Target, a DUF336-domain-containing protein: MKQTPNSTLPANHAAMASPNNLTTAQRTSKLQSKNPIMTTRSPPQLSLKGARIALAASEAKATSLGIDMNIAIVDASTHLVAFSRMPNAKITSINIAIDKAFTAAGHRIGTHMYKEAVWPGGPAFGLGTSNGGRFVTIGGGLPVVDGEGRVVGAVGVSTGTPAQDEVVARAGVEAVEKVLRDEGKVKAKL

Starting binder, a nanobody numbered sequentially along its chain: QVQLVETGGGLVQAGGSLRLSCVASGGSFIFIYEGWFRQAPGKERDFVAGINWYTDSTYYQDSVKGRFTISRDNAKNTVYLQMNSLKPEDTAVYYCKARRAFGNADSDDGDVWGRGTLVTVSS

Computed backbone of the complex, before any changes:
Amino acid sequence: MKQTPNSTLPANHAAMASPNNLTTAQRTSKLQSKNPIMTTRSPPQLSLKGARIALAASEAKATSLGIDMNIAIVDASTHLVAFSRMPNAKITSINIAIDKAFTAAGHRIGTHMYKEAVWPGGPAFGLGTSNGGRFVTIGGGLPVVDGEGRVVGAVGVSTGTPAQDEVVARAGVEAVEKVLRDEGKVKAKL
Amino acid sequence: QVQLVETGGGLVQAGGSLRLSCVASGGSFIFIYEGWFRQAPGKERDFVAGINWYTDSTYYQDSVKGRFTISRDNAKNTVYLQMNSLKPEDTAVYYCKARRAFGNADSDDGDVWGRGTLVTVSS
């Protein structure tokens, strides 16, 4: 299971010329107060346009490795947005690619990071059989993160070794993140 | 419990350089994003630079683009901010932030902040 220790941060003070009264808790609240919490919210979600950018880049990388792959793109809500089965990709890894993307977006991590936590005796043993078996703890799933640190979707890739799948997923993520960087300015407050 | 500690702040003349370090420690942790923020006296905290923990994709506020570089060293659990061509306007307390992985929540309750390091740029 992921680490979720206490997130309390110590307070720091600015120069003596003006009181800087932001504590760690106030810093968190201050950053969040730019928009009040509403009954509903509209978090950023990877669009079909963004998913196609990821697919194209991942397909190009898979081609450069000489391995046809299954490539799945999900949004931040883990819903499939786009999918490509390259002609010689393993048919049995179609759902694995989709579920790597599901896992990366839902848990907000790369699927290679579970390691011994999911082994017998590990704190997350049993993860792979929970939620109808949809969690995949094999490398090849990576989240897409915007300039504010939000997971907007994920790329999942399967057919090669886990390392090859990660390389292909990374190409898709990097291509989308380059566009996110170019489209907008990252702001600390709004 | 995860802790972030910033080092490398100090006094420097305009046009000079500093490198800030942010070391993460305190058990096992998984991040998705790390960044630097700054707060000048009497102002709100502003984003400076951020980095995707998995891909090393970087983001910069326009005012620092081309002058500042964020990078990571995974072996040392350290994120750096290389600050070049410093201006008096860069004077602030600089904070490191890491966003931990949580489910699909839109909350910032997974954020870990350092205590900050003061950077003063004299004219």

The site combines target strand residues L142 to V145, loops around R108 and G147, and a helical face from R170 to R181. All structures and outcomes here are computed, not measured. Each variant is made from the incumbent, the best design so far, and compared with it.

Binder G103, in CDR3, hydrogen-bonds to target R108 through its backbone. Claim: the G103V variant binds better than the starting design. Agree or disagree?

Prediction: Disagree; it is about equal. Valine keeps the bond and packs against R108, but contacts lost elsewhere as the pose shifts may offset that. The incumbent stays.

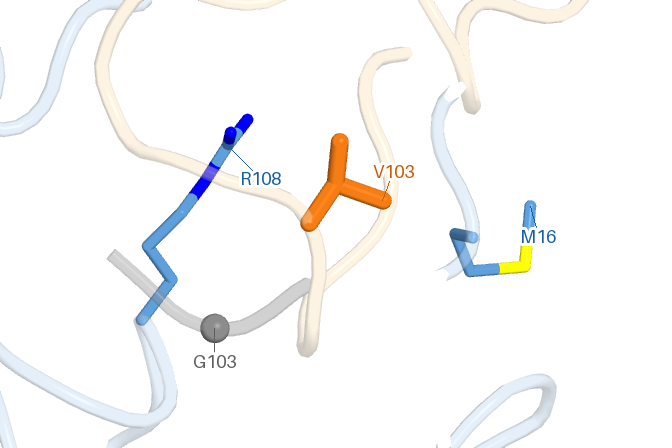
G103V near target M16 and R108, with the old binder overlaid on the new pose (old side chain gray, new orange, target blue). These views use one predicted model apiece and draw its polar contacts as dashes; only those that persist from model to model count as bonds in the text.

Binder Y33, in CDR1, lies against target V145 and G147 to G149. Binder Y54, in CDR2, contacts target I109, G110, H112, M113, L142 and P143. If Y33A and Y54W were made, would binding suffer?

Prediction: Yes, it would. Alanine only grazes V145 and G149, while tryptophan bonds to the R108 backbone but loses L142 and hydrogen bonds to G110 and R170. Either mutation could be responsible.

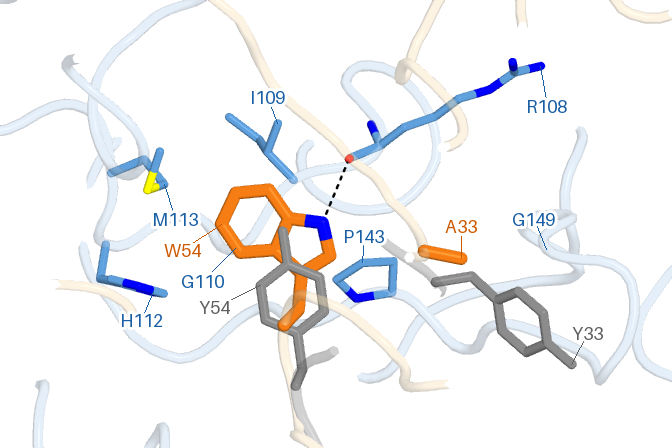
Y54W and Y33A, with target residues including R108, P143 and G149.

Binder I32, in CDR1, packs against target R108. Is I32V harmful or helpful?

Prediction: Helpful, apparently. Valine touches both R108 and P143, and binder Y59 reaches target L180. The shorter side chain may let the binder settle more snugly. I32V is carried forward.

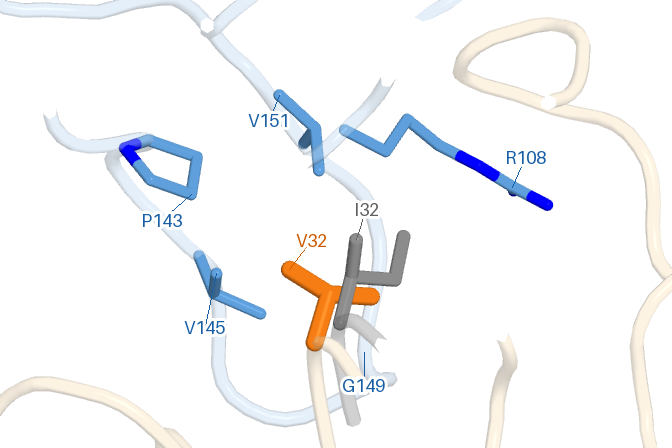
I32V among target R108, P143, V145, G149 and V151.

In the new incumbent's CDR3, G103 only brushes target G106 to R108, while the backbone of S107 bonds to target R108. Does G103V with S107D leave binding intact?

Prediction: Yes, and it improves it. V103 now makes a backbone bond to R108, and D107 merely grazes target I37. These contacts do not explain the gain, and neither mutation is isolated on this background. Both are kept.

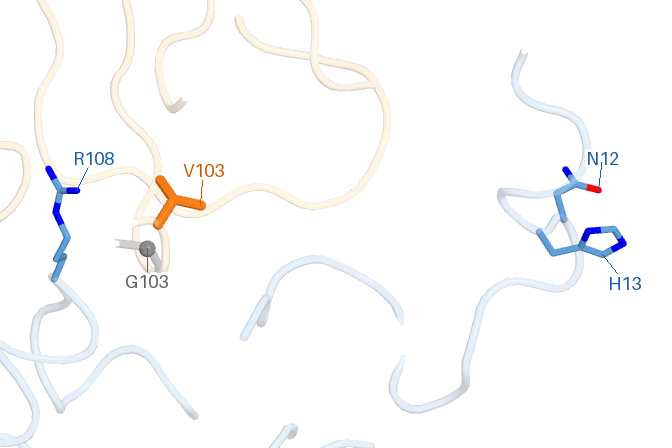
G103V beside target N12, H13 and R108.

Binder Y54 spans the target's I109 loop and P143 strand, and the backbone of CDR2's T58 bonds to target R181. Would swapping the incumbent for the Y54S, T58A variant improve our hit?

Prediction: No, a large setback. Alanine keeps the R181 bond, but serine retains only P143 packing and a bond to the G110 backbone. Losing the ring's broad contact is the likelier cause.

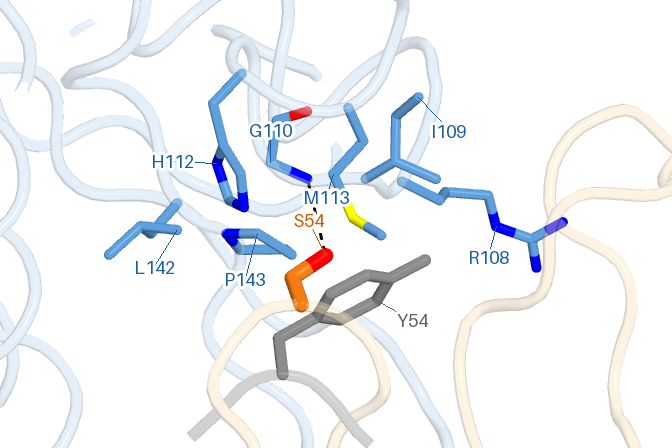
Y54S with target residues including I109, G110, M113 and P143.

Binder T55, in CDR2, rests on target R170, V173 and E174 and hydrogen-bonds to E177. What is the effect on binding, of combining T55V with Y54S and T58A?

Prediction: Negative, and strongly so. Valine packs on R170 and V173 but cannot make the E177 bond, and A58 has no steady contact. Serine again leaves most of the tyrosine's surface uncovered, probably a shared weakness of these two variants.

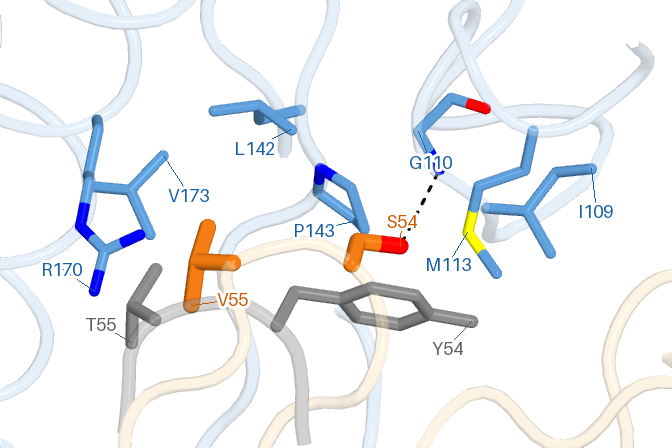
Y54S and T55V, with target residues including G110, P143, R170 and V173.

Binder Y54 and T55 together cover the stretch from the target's I109 loop to its helix, while binder D107 only skims target I37. Claim: the Y54H, T55R, D107R variant binds better than the incumbent. Agree or disagree?

Prediction: Disagree; it binds far worse, and no reliable pose emerges. Histidine offers less nonpolar surface, and arginine at 55 might crowd the helix near target R170, but the three effects cannot be separated.

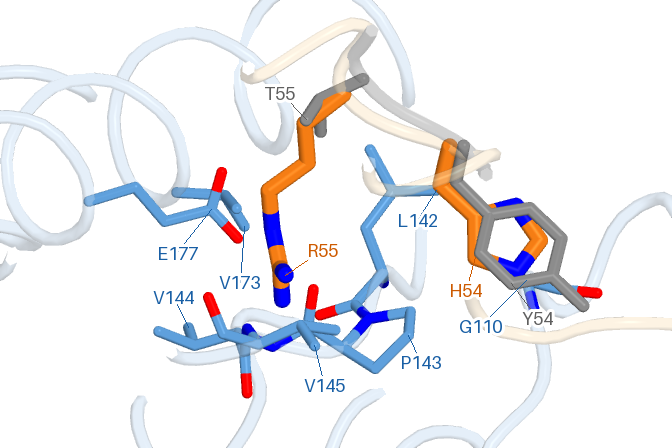
Y54H and T55R overlaid on the earlier pose, near target L142, P143, V173 and E177.

Binder I30, in CDR1, leans on target I109. If I30P were made, would binding suffer?

Prediction: No, it would hold roughly steady. Proline also packs on I109, suggesting that a modest nonpolar contact suffices here. The incumbent keeps I30.

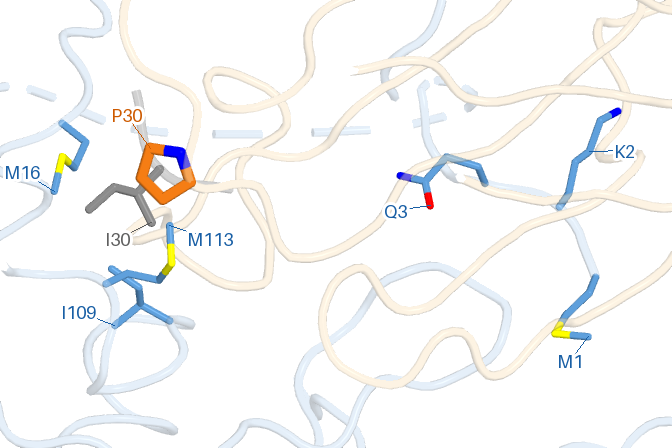
I30P with target residues including I109 and M113.

In CDR3, binder R99 bonds to the backbone of target E148 and G149. Binder F102 packs on target M1, H107, I109 and Y114 and shares a backbone bond with H107. Binder T55 bonds to target E177. Is the combination T55E, R99I, F102I harmful or helpful?

Prediction: Very harmful, apparently, with no dependable placement on the target. Glutamate could be repelled by target E174 and E177, I99 lacks side-chain hydrogen-bond donors, and I102 lacks a ring. Any of these could contribute.

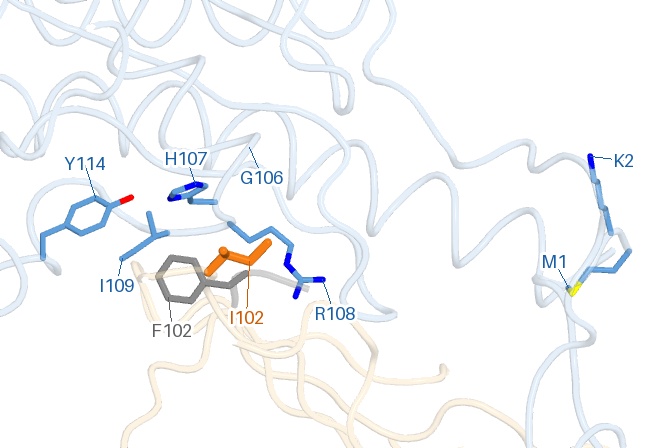
F102I with target residues including M1, H107, I109 and Y114.

Besides packing broadly, binder Y54 hydrogen-bonds with target G110 and R170. Does Y54S alone leave binding intact?

Prediction: No, it impairs binding. Serine keeps G110 and P143 but gives up I109, H112, M113, L142 and R170. With the mutation isolated, it appears that a small hydroxyl side chain cannot replace the ring's packing. The drop is smaller than in the earlier combinations.

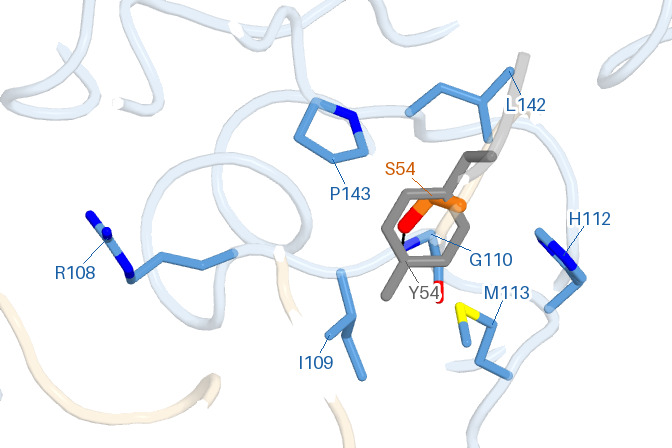
Y54S alone, with target residues including G110, H112, L142 and P143.

In CDR3, binder R99 holds the target's E148 and G149 backbone, binder D108 grazes target S33, and binder D109 forms a salt bridge with target K30. Would swapping the incumbent for the R99P, D108N, D109G variant improve our hit?

Prediction: No, a major setback. Proline scarcely reaches G149, asparagine has no steady partner, and glycine trades the salt bridge for a backbone bond to target R108. Lost polar anchors and a reshaped loop are both plausible causes.

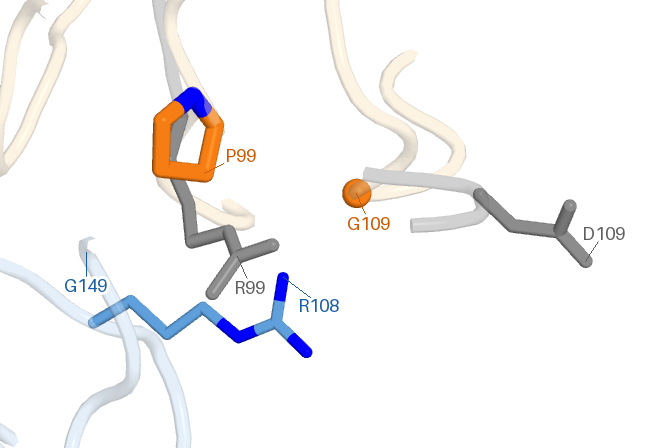
R99P and D109G near target R108 and G149, with the old binder overlaid on the new pose.

Binder T58 meets target R181 through a backbone hydrogen bond. What is the effect of T58A alone on binding?

Prediction: Neutral. Alanine makes only faint contact with R181, so neither the threonine side chain nor a steady bond here seems essential. The incumbent is unchanged.

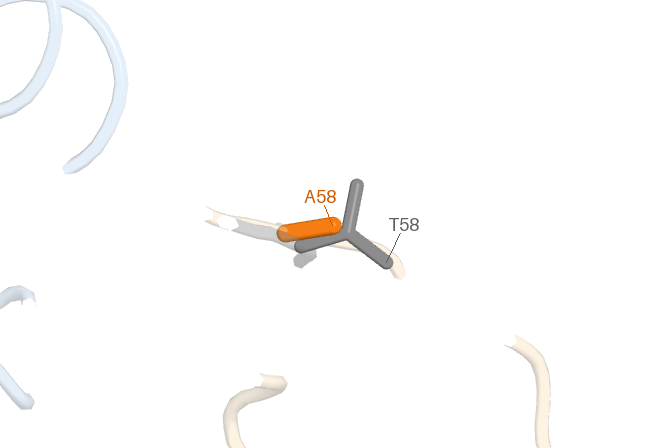
T58A, with no target residue near enough to be drawn.

Binder Y33 covers target V145, G147, E148 and G149 and bonds to the G147 backbone. Claim: the Y33K variant binds better than the incumbent. Agree or disagree?

Prediction: Disagree; it binds much worse, and its position on the target is uncertain. Although target D146 and E148 are acidic, this glycine-rich loop seems to suit a flat ring better than a flexible, charged chain.

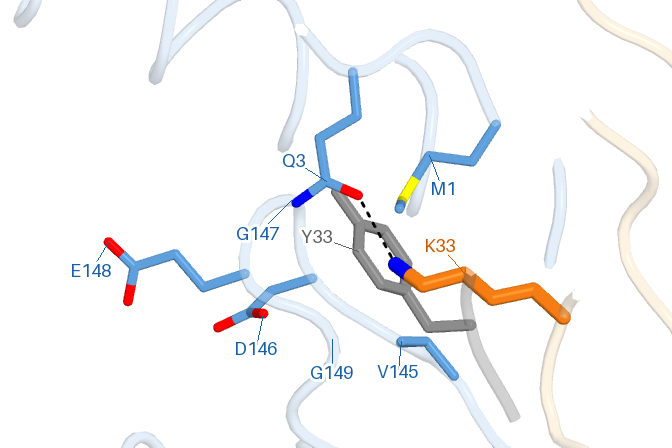
Y33K with target residues including V145 to G149.

Binder T55 sits on the target helix beside V173, and the backbone of binder V103 bonds to target R108. If T55N and V103Y were made, would binding suffer?

Prediction: Yes, severely, and no trustworthy pose is found. Asparagine may pack less well than branched threonine, or tyrosine may be too bulky for its place in CDR3. The pair cannot tell us which.

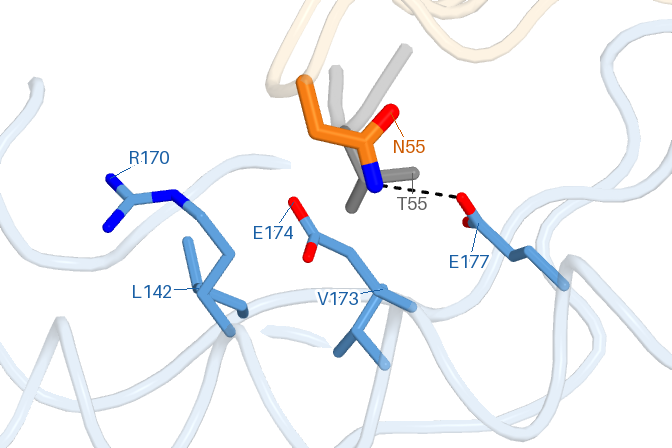
T55N facing target L142, R170, V173, E174 and E177.

Binder A101, in CDR3, nestles against target I109. Is A101K harmful or helpful?

Prediction: Very harmful, apparently. Lysine touches target R108 and I109, but neighboring binder F102 loses its backbone bond with H107 and its packing on I109 and Y114. The long side chain probably displaces the loop, and its positive charge near R108 may add to the cost.

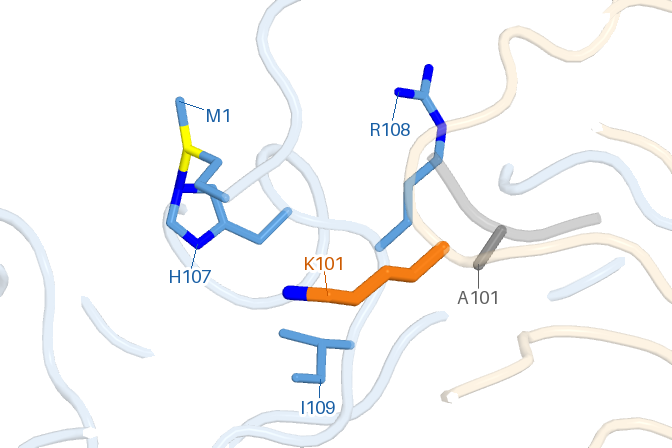
A101K beside target M1, H107, R108 and I109.

Binder E34, in CDR1, has no steady target contact. Binder T55 packs on the target helix and bonds to E177, and T58 bonds to target R181. Does the combination E34M, T55V, T58A leave binding intact?

Prediction: Yes, and it improves it. Valine packs on R170, V173 and E174 without the E177 bond, alanine keeps the R181 bond, and binder D56 gains a backbone bond to E174 despite their like charges. M34 has no steady contact either. Valine may suit the nonpolar V173, or methionine may act indirectly, but neither is isolated. All three mutations are kept.

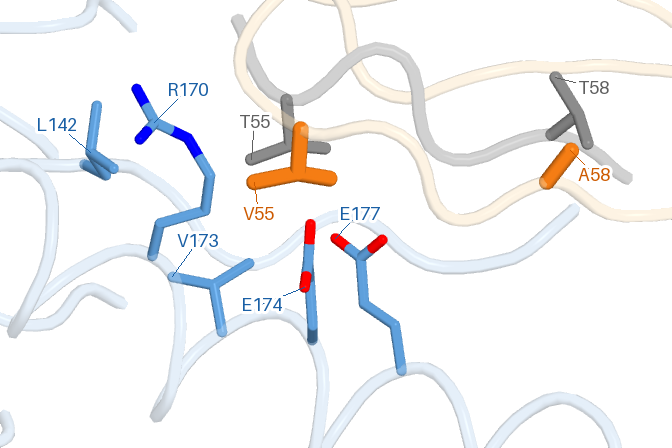
T55V and T58A, with target L142, R170, V173, E174 and E177.

This variant is the overall best. It carries I32V, E34M, T55V, T58A, G103V and S107D, has a confidently modelled interface, and is predicted to bind far better than the starting design.

Final binder: QVQLVETGGGLVQAGGSLRLSCVASGGSFIFVYMGWFRQAPGKERDFVAGINWYVDSAYYQDSVKGRFTISRDNAKNTVYLQMNSLKPEDTAVYYCKARRAFVNADDDDGDVWGRGTLVTVSS

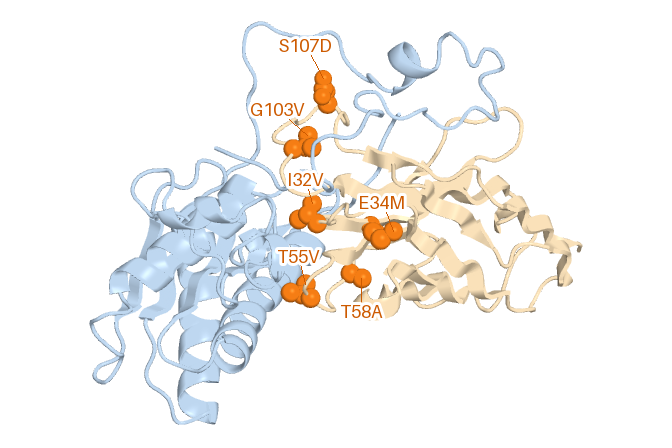
The final complex, with the target pale blue, the binder pale orange and the side chains that differ from the start as orange spheres.

For this target, the predictions favor two binder tyrosines: Y54 between the target's I109 loop and P143 strand, and Y33 along its V145 to G149 stretch. They also favor compact side chains in close quarters, with valine at binder 32, alanine at 101, and valine or threonine at 55 against the target helix. Binder 30 tolerates proline, and 58 tolerates alanine.

Around this core, the best model has binder N52 and S57 bonding to target E177, Y59 packing on L180 and R181, and D106 pairing with R41. Binder R99 grips the target's E148 and G149 backbone, while F102 packs on H107, I109 and Y114. Both seem worth retaining, though they change only alongside other mutations.

The clearest things to avoid are serine at binder 54 and lysine at 33 or 101. Arginine, glutamate and asparagine at 55 are suspect too, but the evidence against them comes only from combinations.